# Mutating a nanobody against a lipoate–protein ligase

Our target was a lipoate–protein ligase from Candidatus Naiadarchaeales, possibly a single domain of it: MKTKSSEKIAGGKLVRVELDFESKINSAKITGDFFMHPETVIEDLEKSLKGLSAAAEQIEIKNKLDKIISEKNATLYGVTTDDIARVAKTALGVKQ

Our starting binder was this nanobody: QVQLQESGGGLVQAGGSLRLSCAASGTTFRLYSYGWYRQAPGKERELVAGIGTEGETVYADSVKSRFTISRDNAKNTVYLQMNSLKPEDTAVYYCAAKDFQEDFKLYWGQGTQVTVSS

Folding the sequences together gives this model.
Amino acid sequence: MKTKSSEKIAGGKLVRVELDFESKINSAKITGDFFMHPETVIEDLEKSLKGLSAAAEQIEIKNKLDKIISEKNATLYGVTTDDIARVAKTALGVKQ
Amino acid sequence: QVQLQESGGGLVQAGGSLRLSCAASGTTFRLYSYGWYRQAPGKERELVAGIGTEGETVYADSVKSRFTISRDNAKNTVYLQMNSLKPEDTAVYYCAAKDFQEDFKLYWGQGTQVTVSS
């Protein structure tokens, strides 16, 4: 099941999450007109969502993302991990 | 495929100003977000400023209030106005483009040297 959601964050940044999931997330793609450093950590964020339950709560998603940010010593500009987690949670709720 | 060409680098005294330009071609300019990055000798490349498809901006704390990023969609050009330059701003400055509609990937220019002397 493939879904997507996007949200315009306060300050005008766009966050987009695309998920392929059944009972669990098979893959994720995170995009938007925000920035991060190192820019390659986006792939680690995407991979961190694989295997999460489709019923995961936003806080559970956020905690996964926060762990990667901390481990990779990464910085997000214009968005937060909570913003990304909220968009991901919305994408899990989209009916097809 | 997007191609980026930076210009406007050079040698400047501390306290001075430079304006960098990044000409973009090979794609639809309006659909990309753009950033300026810099790399000083022996350091990792770091984001300096970013500008989104709707003109919203972000800045690294180290350059906030001194640098201004802008875009001119009619000229397919991104600018970085650098004021109150300091020796620690010395670096190669790179323009980067990101098309969030297709892939979260950065496309890089060749870089332009900025040297700030004390």
């Amino acid at each position: 099941m493939k879904t997507k959601s996007s949200e315009k964050i306060a300050g005008g940044k766009l966050v987009r999450v695309e998920l392929d999931f059944e009972s669990k997330i098979n893959s994720a793609k995170i995009t938007g007109d925000f920035f991060m450093h190192p820019e390659t950590v986006i792939e680690d964020l995407e991979k961190s969502l694989k295997g999460l339950s489709a019923a995961a709560e936003q806080i559970e998603i956020k905690n996964k993302l926060d762990k990667i940010i901390s481990e990779k010593n990464a910085t997000l500009y214009g968005v937060t991990t909570d913003d990304i987690a909220r968009v991901a949670k919305t994408a899990l709720g989209v009916k097809q | 495929q997007v191609q980026l060409q930076e210009s406007g680098g050079g040698l400047v005294q501390a306290g001075g100003s430079l304006r960098l330009s990044c000409a973009a071609s090979g794609t639809t300019f309006r659909l990309y977000s753009y950033g300026w990055y810099r790399q000083a000798p022996g350091k990792e490349r770091e984001l300096v400023a970013g500008i989104g498809t709707e003109g919203e901006t972000v800045y690294a704390d180290s350059v906030k209030s001194r640098f201004t990023i802008s875009r001119d969609n009619a000229k397919n050009t991104v600018y970085l106005q650098m004021n109150s330059l300091k020796p620690e701003d010395t670096a190669v400055y790179y323009c980067a483009a990101k098309d969030f509609q297709e892939d979260f990937k950065l496309y890089w220019g060749q870089g332009t040297q900025v040297t700030v002397s004390s």

The site centred on target residues T31 to F35, flanked by K13, L14, E39, I42 and Y77. Numbering runs sequentially along each chain, with no antibody scheme, and residues belong to the binder unless assigned to the target. Every structure and binding effect here was predicted; none was measured.

## T53V + K98R + F100Y

We began where T53 hydrogen-bonded to target D33, K98 bonded to the backbone of target G32 and F34, and F100 lay against target L14 and T31 to D33. On a quick pass, these mutations seemed to help predicted binding.

V53 packed against target D33 and bonded to it through the backbone, while R98 and Y100 kept many of the old contacts. No mutation could be credited alone, and all three entered the running best.

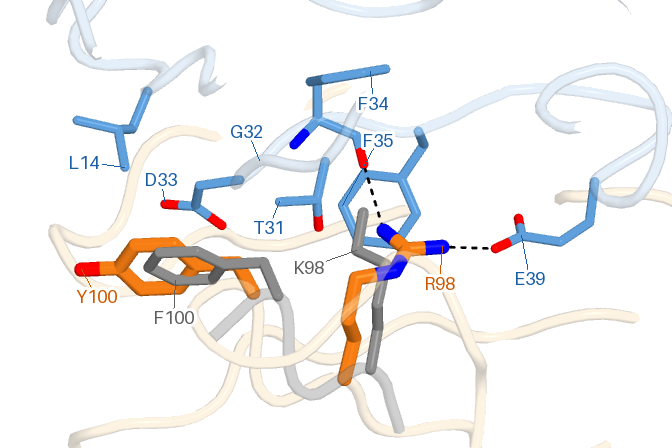
F100Y and K98R, old side chains gray and new ones orange, near target L14, D33 and F34 in blue. The close-ups each come from a single predicted structure, whose polar contacts are dashed; the description keeps to bonds found in a majority of the models.

## G50Y

In CDR2, G50 only grazed target F35. Introducing G50Y sharply decreased predicted affinity.

The mutant could not be placed reliably on the target, perhaps because there was no room for a ring.

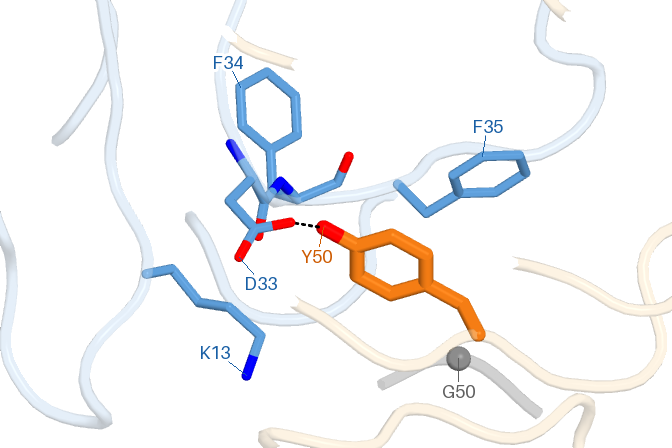
G50Y beside target D33 and F35.

## G52L

Nearby, G52 made little contact with target K13 and D33. With G52L, modelled binding came out stronger than for the running best.

Leucine rested against target K13, D33 and F35, probably filling a gap. We carried it forward.

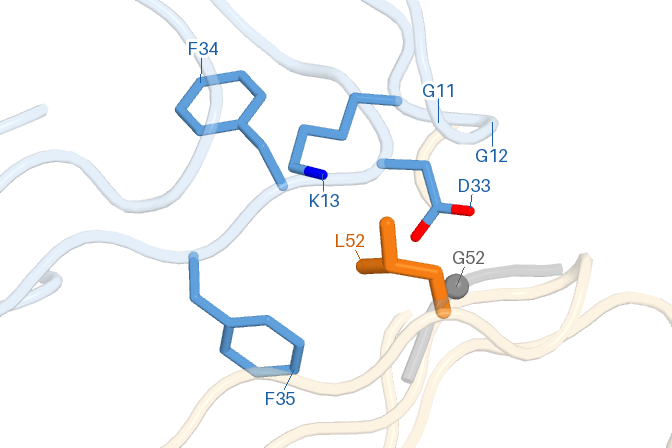
G52L among target K13, D33 and F35.

## Y100E + Q101L

In CDR3, Y100 covered target L14, G32 and D33, while Q101 brushed target R16. At first look, this pair seemed to hurt predicted binding.

E100 lost the backbone bond to target T31 and brought a negative charge near target D33, suggesting repulsion. L101 stayed peripheral.

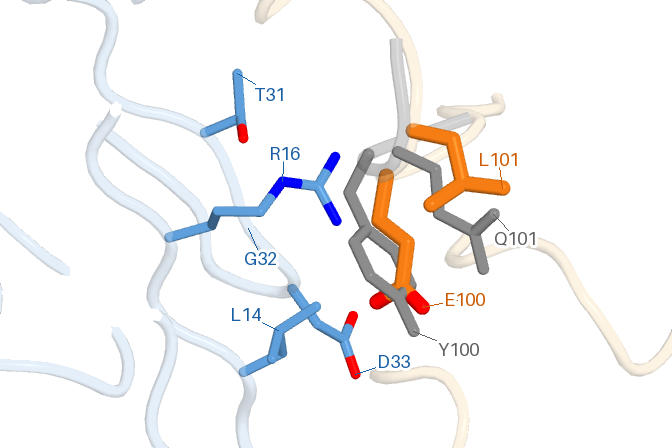
Y100E and Q101L near target L14, R16 and D33.

## E54S

E54 formed a salt bridge with target K8 and touched target G12. Introducing E54S lowered computed affinity.

Serine met target K13 and made a backbone bond to target D33, apparently too little to replace the lost contacts.

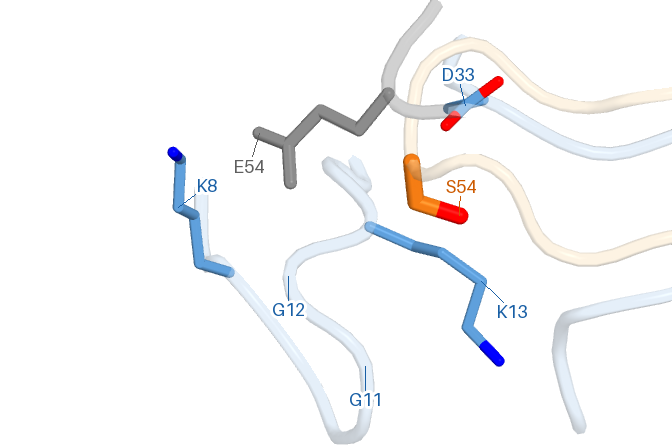
E54S with target K8, G12 and K13.

## R98L + F104L

R98 bonded to the backbone of target F34, and F104 nestled among target T31, F34, M36 and I42. With both leucines, predicted binding came out weaker than for the running best.

L98 touched target F35 without the hydrogen bond, and L104 no longer reached target M36. Either loss could have mattered.

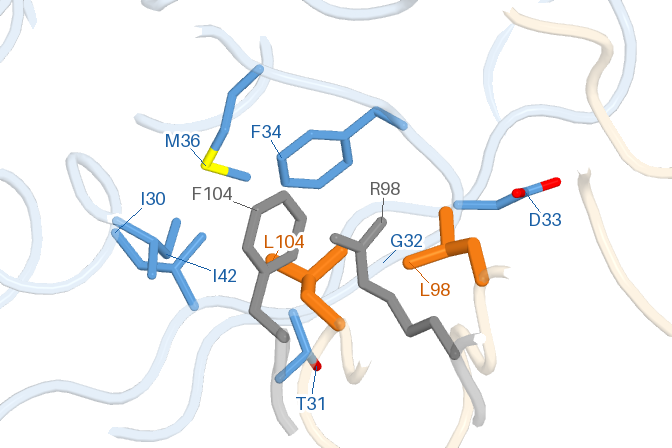
F104L and R98L near target F34, M36 and I42.

## Q101L + F104H

Q101 sat at the fringe by target R16, and F104 occupied that largely hydrophobic patch. A quick assessment predicted that this pair hurt binding.

Of the patch, H104 retained only target I42, while L101 added little. Lost packing was the likelier cause.

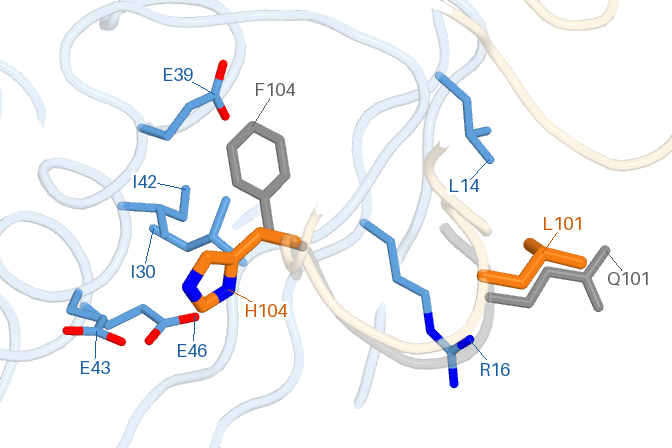
F104H and Q101L with target R16 and I42.

## Y100E

Here Y100, lying over target L14, G32 and D33, changed alone. Introducing Y100E decreased predicted affinity.

Glutamate still touched target L14 and gained a backbone bond to target R16, but sat close to target D33. Replacing a ring with an acid beside another acid probably explained the cost.

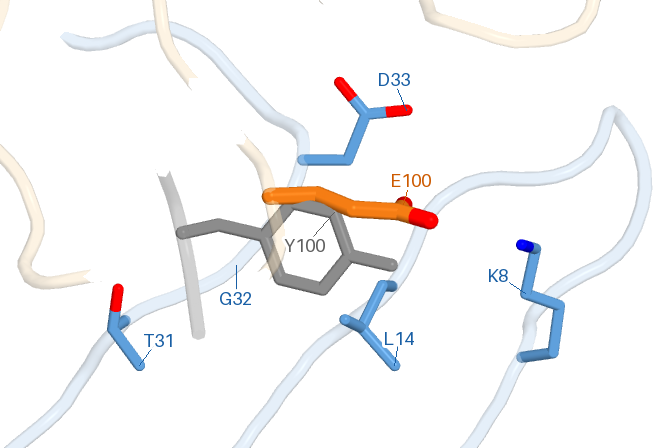
Y100E beside target L14 and D33.

## L52D

L52 leaned on target K13, D33 and F35. With L52D, computed binding fell below that of the running best.

Aspartate gained a salt bridge to target K13, but lost target F35 and faced the like charge of target D33. Nonpolar packing seemed worth more here than the ion pair.

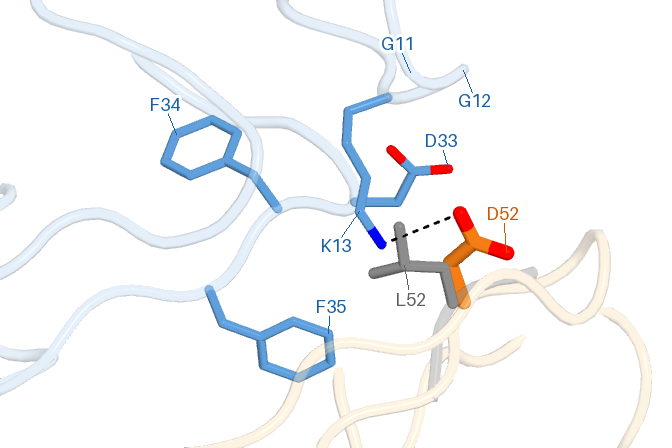
L52D among target K13, D33 and F35.

## S33P + Q101L

In CDR1, S33 hydrogen-bonded to target D33; Q101 still skimmed target R16. On a quick pass, the pair seemed to help modelled binding.

P33 settled against target F35, and L101 made a backbone bond to target R16. Framework Y37 also engaged target F35 and E39. Proline may have adjusted how the binder sat, although neither mutation was tested alone. This became the running best.

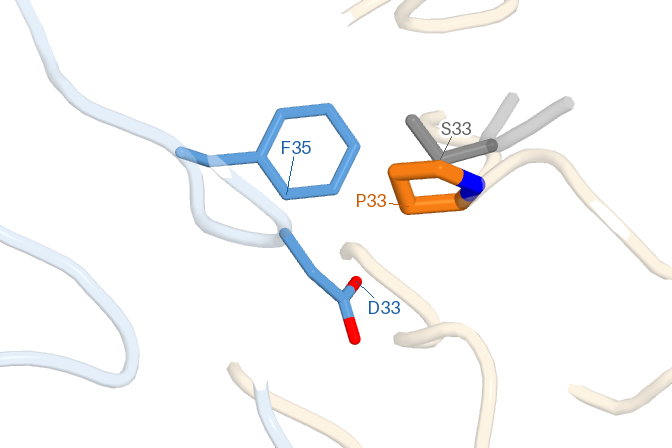
S33P beside target D33 and F35.

## P33L + Y34V + E102G

P33 rested on target F35, while Y34 and E102 scarcely reached target F35 and K29, respectively. Introducing these mutations greatly decreased predicted affinity.

L33 spread across target D33 to F35, and V34 and G102 remained marginal. Y37 lost its contacts, and R98 lost a salt bridge it had by then formed with target E39, suggesting a shifted interface.

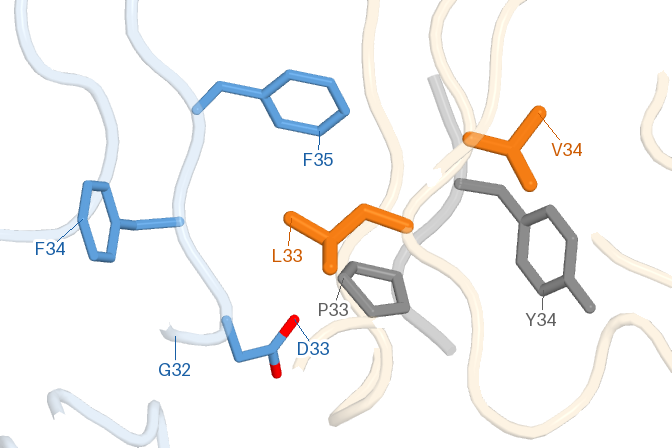
P33L and Y34V near target D33, F34 and F35.

## P33L + Y100E

P33 touched target F35, and Y100 covered target L14, G32 and D33. With both replaced, predicted binding came out weaker than for the running best.

L33 kept target F35, but E100 approached the charge of target D33, and Y37 and R98 lost their bonds to target E39. Both effects plausibly contributed.

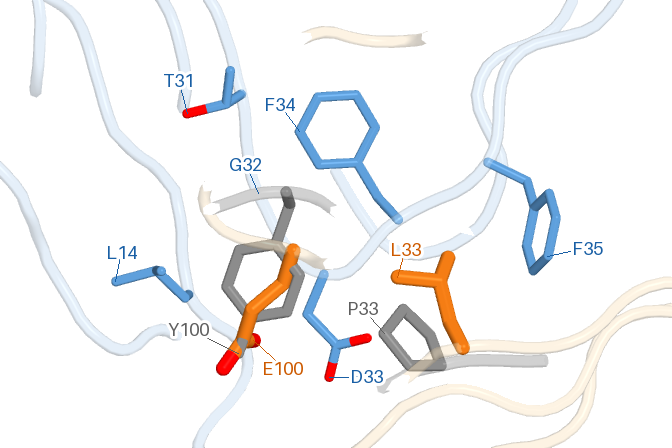
Y100E and P33L with target L14, D33 and F35.

## P33L

Next, P33, against target F35, changed by itself. At first look, P33L seemed to hurt predicted binding badly.

Leucine touched target D33 and F35, yet Y37 again let go of target F35 and E39. The larger side chain probably disturbed its neighbours' fit.

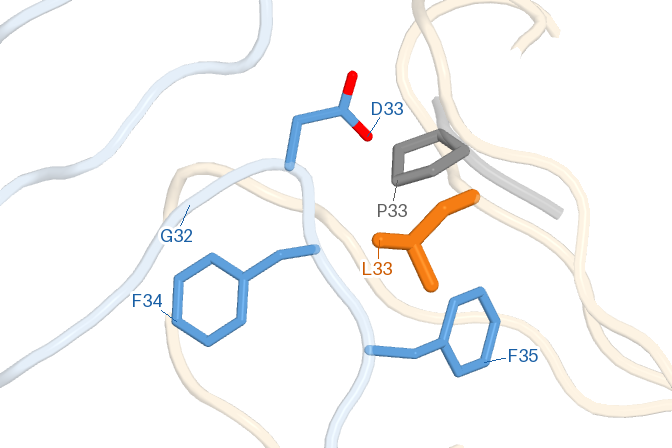
P33L beside target D33 and F35.

## P33L + F104H

P33 met target F35, and F104 met target T31, F34, M36 and I42. Introducing this pair reduced computed affinity.

L33 contacted target D33 to F35, H104 lay against target I42 and bonded to target E46, and Y37 disengaged. The contacts did not clearly explain why this mutant, like P33L + Y100E, suffered less than P33L alone.

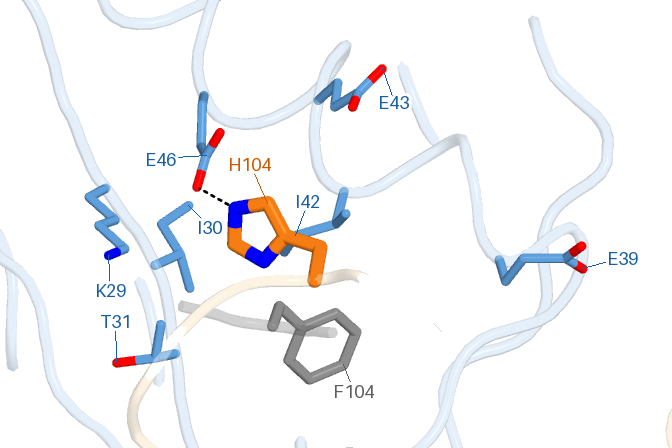
F104H near target I42 and E46.

## T28D + Y34V + Y100E

T28 had no lasting contact, Y34 grazed target F35, and Y100 lay across target L14, G32 and D33. With these mutations, modelled binding came out far weaker than for the running best.

D28 and V34 added no contacts, E100 hardly reached the target, and the bonds to target E39 disappeared. Y34 may have supported the binder's own shape, but it was never changed alone.

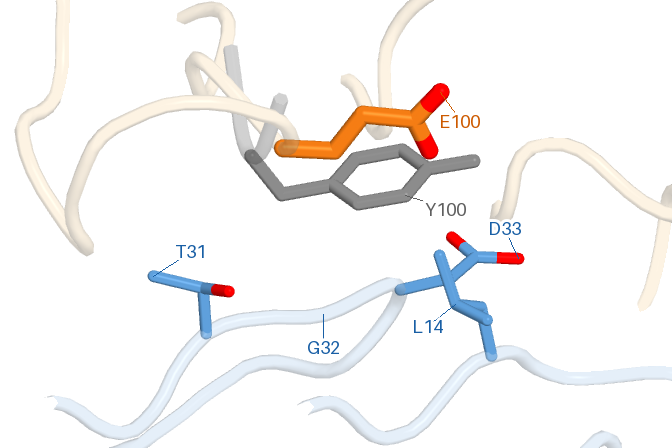
Y100E with target L14, G32 and D33.

## L52I + Y100W + L101F

L52 touched target K13, D33 and F35, while Y100 and L101 made backbone bonds to target T31 and R16. A quick assessment predicted that this trio hurt binding severely.

W100 and F101 preserved the old contacts, whereas I52 traded target F35 for G12 and Y37 also lost target F35. Poorer packing on that ring was one possible cause, added bulk another.

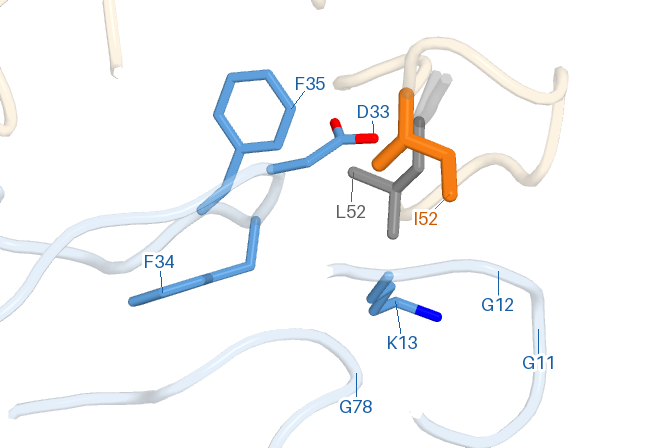
L52I among target G12, K13, D33 and F35.

## R98Y + Y100L + L101W

R98 paired with target E39, Y100 covered target L14, G32 and D33, and L101 bonded to target R16. Introducing these mutations steeply decreased predicted affinity.

Y98 bonded to the target's backbone and W101 packed against target L14 and R16, but L100 retained only target G32. The gains apparently could not offset the lost salt bridge and packing.

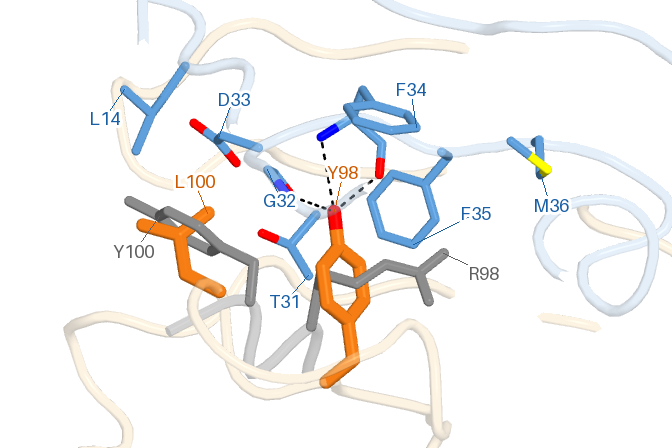
Y100L and R98Y near target L14, G32 and F35.

## F104H

F104, among target T31, F34, M36 and I42, now changed alone. With F104H, computed binding came out weaker than for the running best.

Histidine bonded to the backbone of target G32 but left target M36 and I42. The patch seemed to prefer a larger, nonpolar ring.

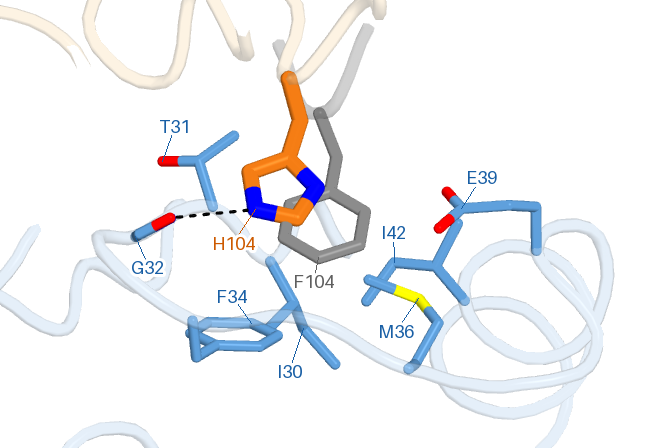
F104H with target G32, F34, M36 and I42.

## P33H + F104T

P33 sat on target F35, and F104 filled the same patch. On a quick pass, this pair seemed to hurt predicted binding greatly.

H33 bonded to target D33, but Y37 disengaged, and T104 touched only target K29. Excess bulk at 33 and too little at 104 would fit the earlier mutants.

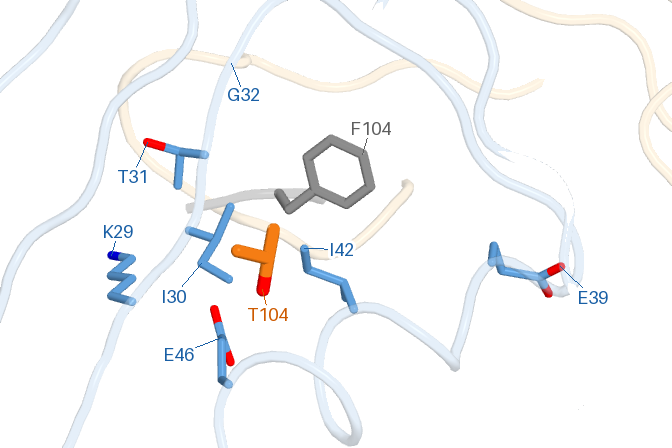
F104T near target K29, T31 and I42.

## What the target wanted

The overall best carried S33P + G52L + T53V + K98R + F100Y + Q101L and was predicted to bind far better than the start, with a confidently modelled interface: QVQLQESGGGLVQAGGSLRLSCAASGTTFRLYPYGWYRQAPGKERELVAGILVEGETVYADSVKSRFTISRDNAKNTVYLQMNSLKPEDTAVYYCAARDYLEDFKLYWGQGTQVTVSS

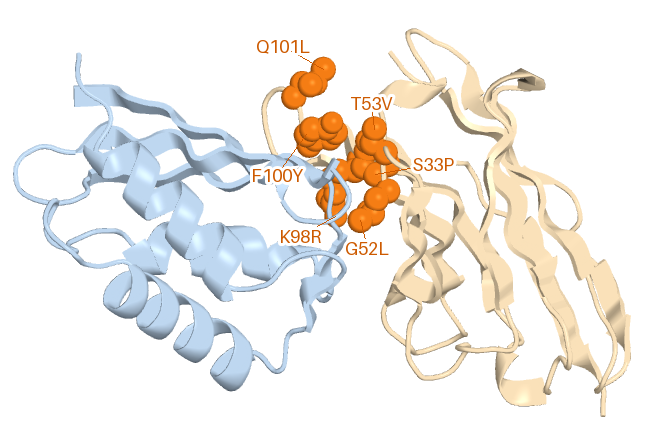
The final complex, target pale blue and binder pale orange, with side chains that differ from the start as orange spheres.

The predictions favored surrounding target F35 with a compact proline at 33, leucine at 52, and framework Y37 and L47. Among the retained mutations, only G52L showed its benefit alone. In CDR3, they favored tyrosine at 100 over target L14, G32 and D33, and phenylalanine at 104 against target F34, M36 and I42. Around this packing, R98 and Y37 held target E39, backbone bonds reached target R16, T31 and D33, and glutamate outperformed serine at 54.

They disfavored acids at 52 or 100 beside target D33, tyrosine at 50, bulkier residues at 33, and smaller or more polar ones at 104. A new hydrogen bond or salt bridge did not usually make up for lost packing.